# Editing a minibinder against an Aedini DUF4806 protein

The binder covered a surface made of a loop and a neighbouring helix on a DUF4806 domain-containing protein from Aedini mosquitoes. Every structure and outcome described here came from computation, and none from a laboratory assay.

Target sequence: MFRSVPGFRFPLKTAEDIEDLERSARASATIRRQYIELLRKARRLVEKPSFAFLKLFSDASLLDYNYSGRCNFSGTQKKAMKDYKIFAECIVEAWGGESYSIEELRQYLCNAITLVNNRKRGARFRKNQRSTRGDKK

Starting binder: DEERLDDLSDAINKAADTGNYKKGLKSYKKMKKIIENSKNPEKYARKLKIFEEVVENIKKEQEQ

Predicted structure:
Amino acid sequence: MFRSVPGFRFPLKTAEDIEDLERSARASATIRRQYIELLRKARRLVEKPSFAFLKLFSDASLLDYNYSGRCNFSGTQKKAMKDYKIFAECIVEAWGGESYSIEELRQYLCNAITLVNNRKRGARFRKNQRSTRGDKK
Amino acid sequence: DEERLDDLSDAINKAADTGNYKKGLKSYKKMKKIIENSKNPEKYARKLKIFEEVVENIKKEQEQ
Repeated sequence: MFRSVPGFRFPLKTAEDIEDLERSARASATIRRQYIELLRKARRLVEKPSFAFLKLFSDASLLDYNYSGRCNFSGTQKKAMKDYKIFAECIVEAWGGESYSIEELRQYLCNAITLVNNRKRGARFRKNQRSTRGDKK
Repeated sequence: DEERLDDLSDAINKAADTGNYKKGLKSYKKMKKIIENSKNPEKYARKLKIFEEVVENIKKEQEQ
């Protein structure tokens, strides 16, 4: 659990938490800097940037987001991560040394969303398999 | 099968965001097959067209 940004408990658990962090980081240079430092700390804990991102954002918090905001098949409107300072310029500033371009950031965010979706699909598969074996006597 | 269709659309949207025409097309073809084999394919015709356009736009953007 990371508590280095006042008023926020990481990993964020809901889309509302994400909206609150974005609003706070836009309103306060101090919050923005603290969040950037938290990104740097999370980055040091893991080998891959997508996993560092997911240390700070729970799967549940990200369900309503994708990179560009494209709707899914059901018509559920997604929020565009590319338009958020906390997912774009803050991550570039935190991780964007010689190794990270804006294109690489896009790929890492897309990969993070794919990991969330894969875990959701895997959990659904395992639940369905247990229901098939367990529900019928 | 709404969950499978949502998963495929997520894959198509990722393909569009990362410029991967081949993966987008593969996911679209699976979506099309599921819809054509459904009880009421015309219910989804508009949405299928939307995702066809998403995939074709990946190719057009790569040619720019």

The target's loop ran from N66 to K78, and its helix presented residues from R106 to R124. The 64-residue binder laid its first helix across both, while its second and third helices met the target at F73. Below, residues numbered up to 64 belong to the binder and all higher ones to the target. Each trial was made from, and compared with, the current lead, initially the starting design.

## Trial 1: N57E

N57, in the binder's third helix, had no stable contact with the target. Glutamate left the ranking essentially unchanged and was not kept. It found no partner either, which probably explains the indifference.

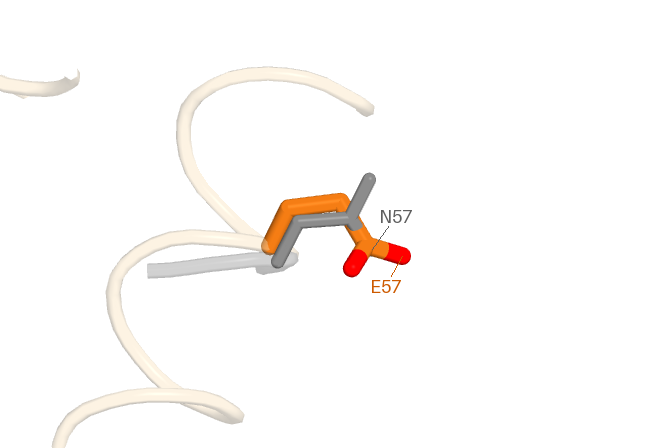
N57E, with the old side chain gray and the new one orange; target residues, blue in these close-ups, are too distant to appear here. Each close-up shows one of several predicted models, with close polar atoms joined by dashes; the text follows the consensus of the predictions, so the two can differ.

## Trial 2: K47G/I50R

In the third helix, K47 lay against target F73 and hydrogen-bonded to its backbone, while I50 made no lasting contact. The pair ranked higher and became the current lead. G47 only grazed F73, and R50 took over the backbone bond. Arginine may have served this loop from a better angle, but neither edit was tested alone.

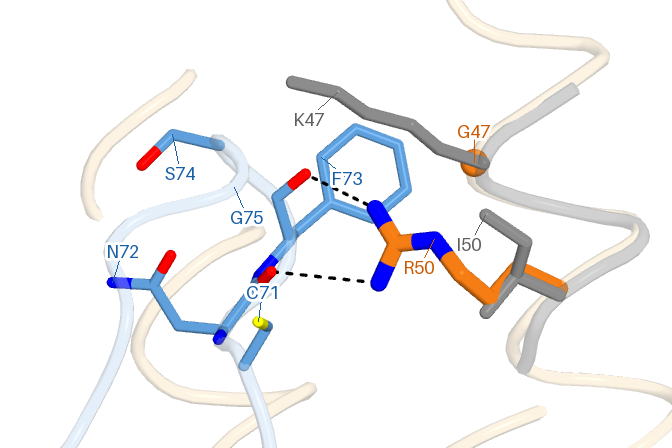
K47G/I50R beside target residues C71 to G75.

## Trial 3: F51L

F51, also in the third helix, packed against target N72 and F73. With leucine, the design ranked far lower and was discarded. L51 still reached F73 but not N72, and the bonds from R50 to the F73 backbone and from D17 to the S68 backbone disappeared. A broad, flat ring probably supported the loop in a way the smaller, branched side chain could not.

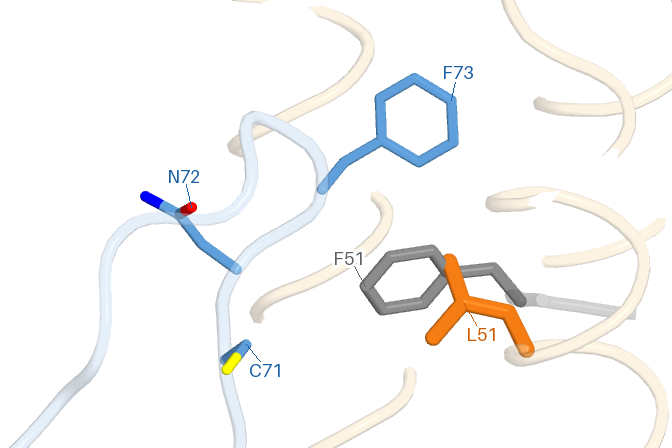
F51L with target C71, N72 and F73.

## Trial 4: E2F

E2, near the start of the first helix, did not consistently touch the target. The variant ranked higher, so F2 joined the current lead. Its ring settled against target F73 and S74, and D6 gained a hydrogen bond to the F73 backbone, although D17 lost its bond to the S68 backbone. Covering more of the exposed F73 ring was the likely benefit.

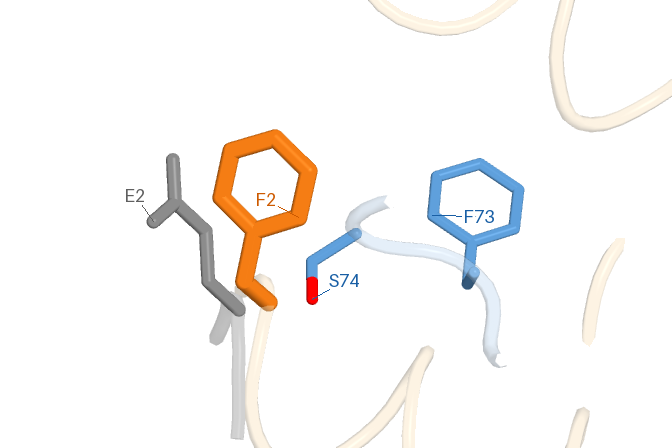
E2F with target F73 and S74.

## Trial 5: D7N/D10E

In the first helix, D7 formed a salt bridge with target R124, and D10 brushed N72 and N117. Together the edits ranked lower and were dropped. Neutral N7 lost the bridge and merely skimmed R121, while E10 made only faint contact with N72, K78 and N117. The missing charge pair was a plausible cause, though the longer side chain at position 10 may have contributed.

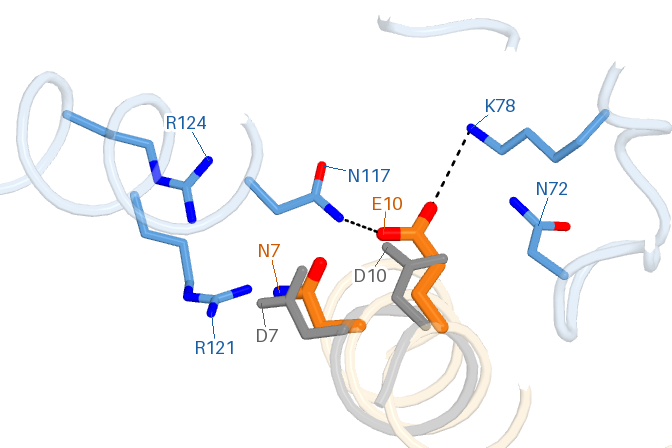
D7N/D10E with target N72, K78, N117, R121 and R124.

## Trial 6: F2H/I35M

F2 rested on target F73 and S74, and I35 met F73 from the second helix. This combination ranked far lower, and the current lead stood. H2 retained just a trace of contact with S74, and M35 had no stable contact. Two nonpolar neighbours of F73 had withdrawn at once, which likely explained the fall, although their shares could not be separated.

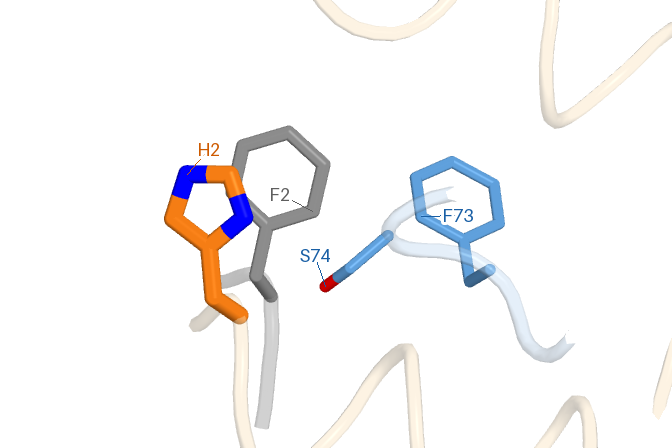
F2H with target F73 and S74.

## Trial 7: K14L

From the first helix, K14 packed against target C110 and T114 and hydrogen-bonded to N111 and T114. Leucine ranked higher and was carried forward. It gave up those bonds but touched C110, I113 and T114, and D17 regained its bond to the S68 backbone. The gain may have come from removing a positive charge from a partly nonpolar patch on an arginine-rich target helix.

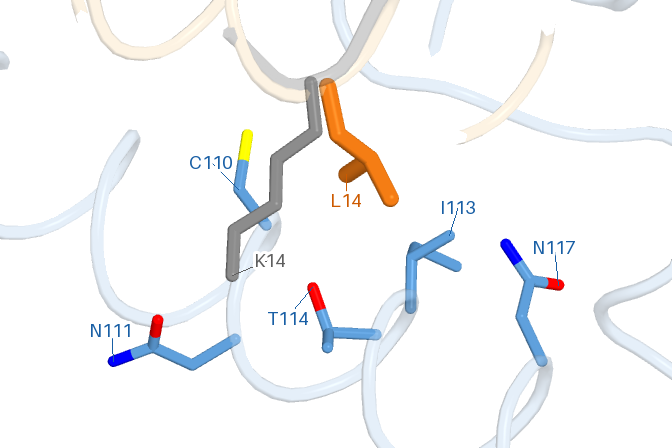
K14L with target C110, N111, I113, T114 and N117.

## Trial 8: E3D

E3, early in the first helix, leaned on target R124 and formed a salt bridge with it. Shortening it made no appreciable difference to the ranking, and E3 stayed. D3 kept the contact without the bridge, suggesting that this charge pair added little.

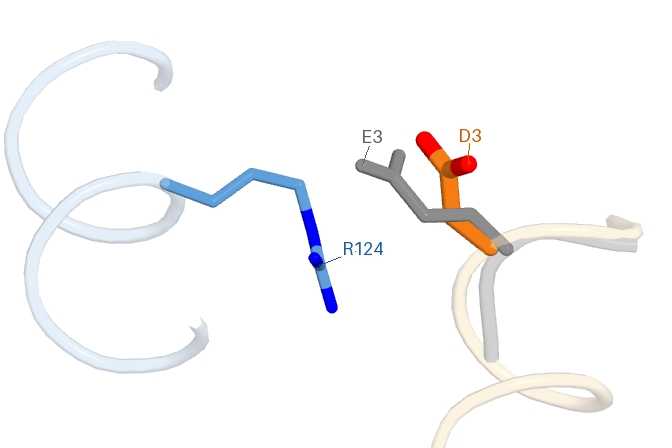
E3D with target R124.

## Trial 9: A11I

A11, in the first helix, made no regular contact with the target. The isoleucine variant ranked about level with the current lead and was not adopted. I11 reached target R121, but resting against a flexible, charged side chain apparently offered little.

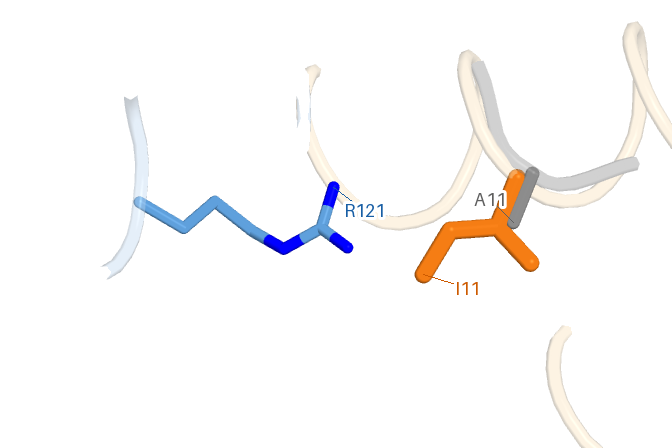
A11I with target R121.

## Trial 10: S9K

S9 sat against target N72 and F73 and hydrogen-bonded to the F73 backbone. Lysine ranked far lower and was rejected. The variant could not be placed reliably on the target, so its contacts were unknown. Most likely, a long, charged side chain could not fit where serine had tucked between the first helix and the loop.

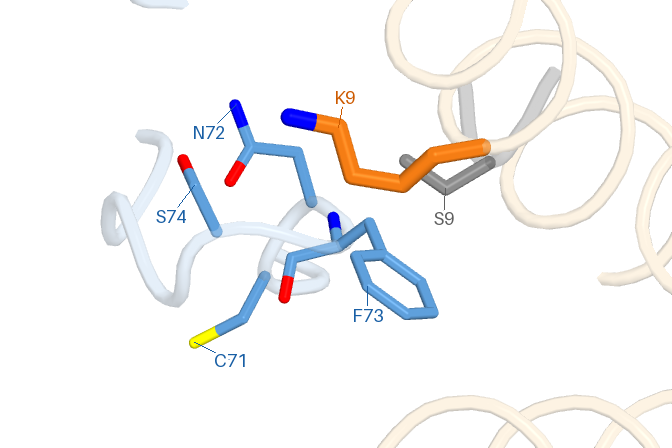
S9K, overlaid on the earlier design's pose, with target C71 to S74.

## Trial 11: T18S

T18, at the far end of the first helix, touched target Q107 and C110, and its backbone hydrogen-bonded to Q107. The ranking held steady with serine, and T18 was retained. S18 lost the packing against Q107 but preserved the other interactions, so threonine's methyl group seemed dispensable.

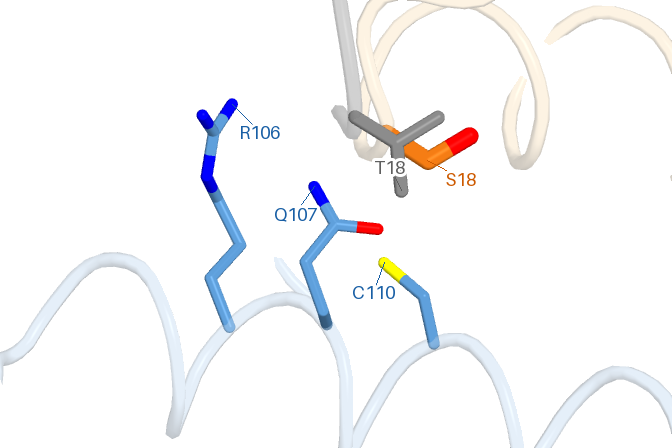
T18S with target R106, Q107 and C110.

## Trial 12: L14N

L14 lay across target C110, I113 and T114. Asparagine ranked about the same and did not displace it. N14 only brushed N66, I113, T114 and N117, so close nonpolar packing appeared unnecessary here. Both leucine and asparagine are shorter than lysine and uncharged, which suggested that the earlier gain came mainly from removing K14.

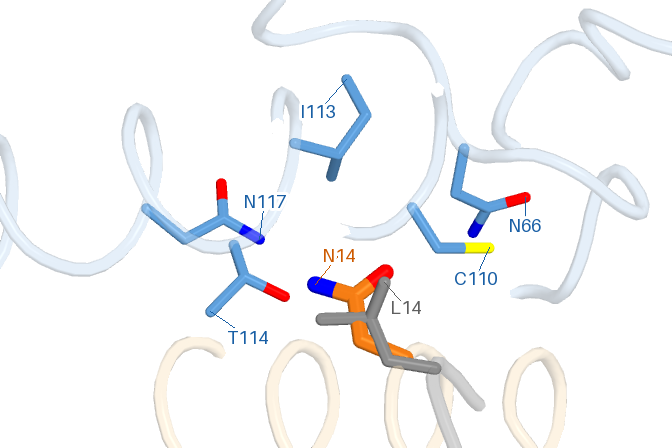
L14N with target N66, C110, I113, T114 and N117.

## Trial 13: D6M/F51H

D6 touched target N72 and hydrogen-bonded to the S74 side chain and the backbone of F73 and S74. F51 packed against N72 and F73. The double edit ranked lower and was set aside.

M6 contacted N72 and F73 without any hydrogen bonds, and H51 reached only F73. Elsewhere, F2 lost its packing on S74, S9 its packing on N72, and D17 its bond to the S68 backbone. A new salt bridge from D10 to target K78 did not compensate. The hold on the loop had probably loosened, through either edit or both.

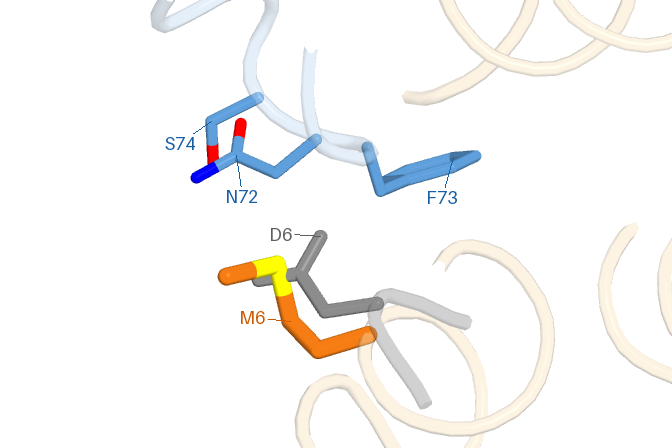
D6M with target N72, F73 and S74.

## Trial 14: D7P

D7 now rested against target R121 as well as pairing with R124. Proline ranked lower, leaving D7 in place. P7 scarcely met R121 and made no salt bridge. Proline can also distort a helix, but this second setback on replacing D7 supported a role for its negative charge.

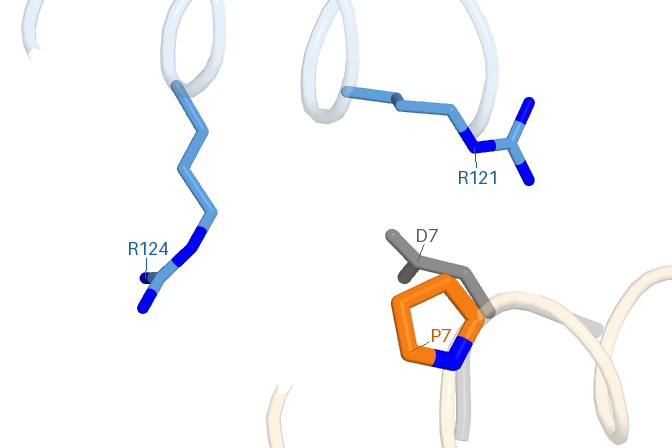
D7P with target R121 and R124.

## Trial 15: N57E

In the current lead, N57 still lacked a stable target contact. Once again glutamate neither raised nor lowered the ranking appreciably, and it was not kept. This time E57 formed a salt bridge with target R70, while D17 lost its bond to the S68 backbone. The two changes may have offset each other, or both may have mattered little.

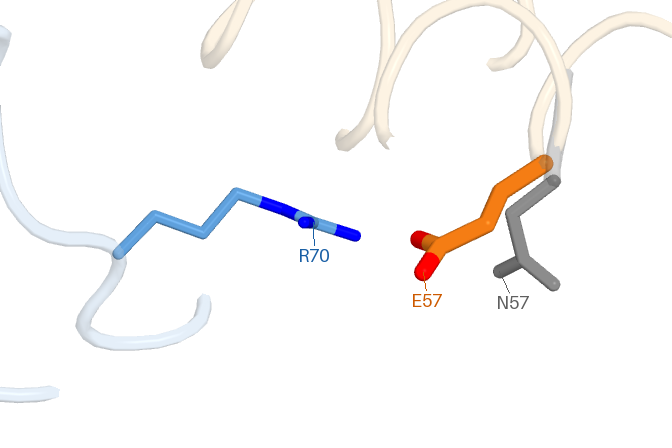
N57E with target R70.

## Trial 16: E3Y

E3 still had its packing and salt bridge with target R124. Tyrosine produced a comparable ranking, and the current lead was unchanged. Y3 lay against R124 without a charge pair, reinforcing the inference that this bridge was optional.

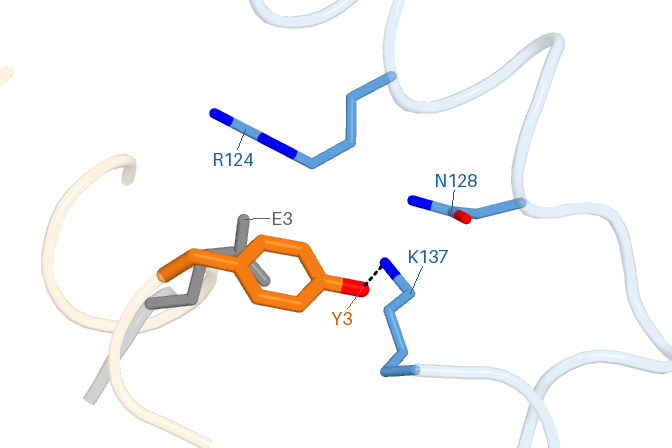
E3Y with target R124, N128 and K137.

## The final design

The best design, reached in trial 7, carried E2F/K14L/K47G/I50R. It ranked far higher than the starting binder, and its interface was predicted with confidence.

Final binder: DFERLDDLSDAINLAADTGNYKKGLKSYKKMKKIIENSKNPEKYARGLKRFEEVVENIKKEQEQ

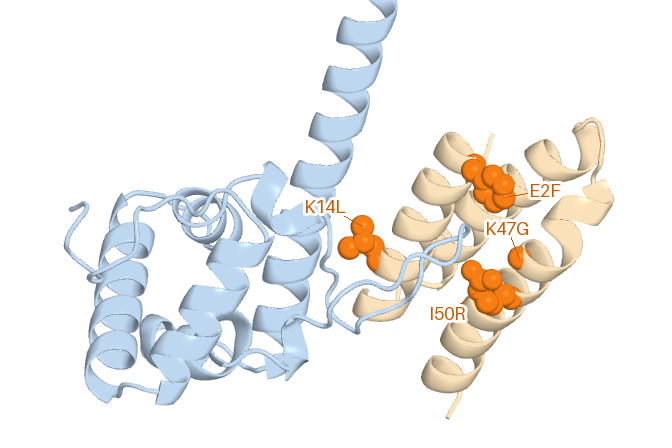
The final complex, with the target pale blue, the binder pale orange and the side chains that differ from the start as orange spheres.

## What this target wants from a binder

The predictions favored enclosing target F73 in aromatic and nonpolar side chains: binder F2, L5, M31, I35, Y44 and F51. Phenylalanine was preferred at positions 2 and 51. They also favored polar partners for the loop's backbone, supplied by D6, the small S9 and R50, although D6 was only edited alongside another position and R50 arrived together with G47. Binder N13 and D17 held the loop near target S68, R70 and C71, but were never varied.

Along the target's helix, the predictions favored aspartate at binder position 7, facing R124, and an uncharged residue at position 14, either leucine or asparagine. Positions 3, 11, 18 and 57 tolerated the edits tried, and extra contacts at 11 and 57 brought no gain. The models argued against lysine at 9 or 14, proline at 7, leucine at 51, and thinning the nonpolar shell around target F73.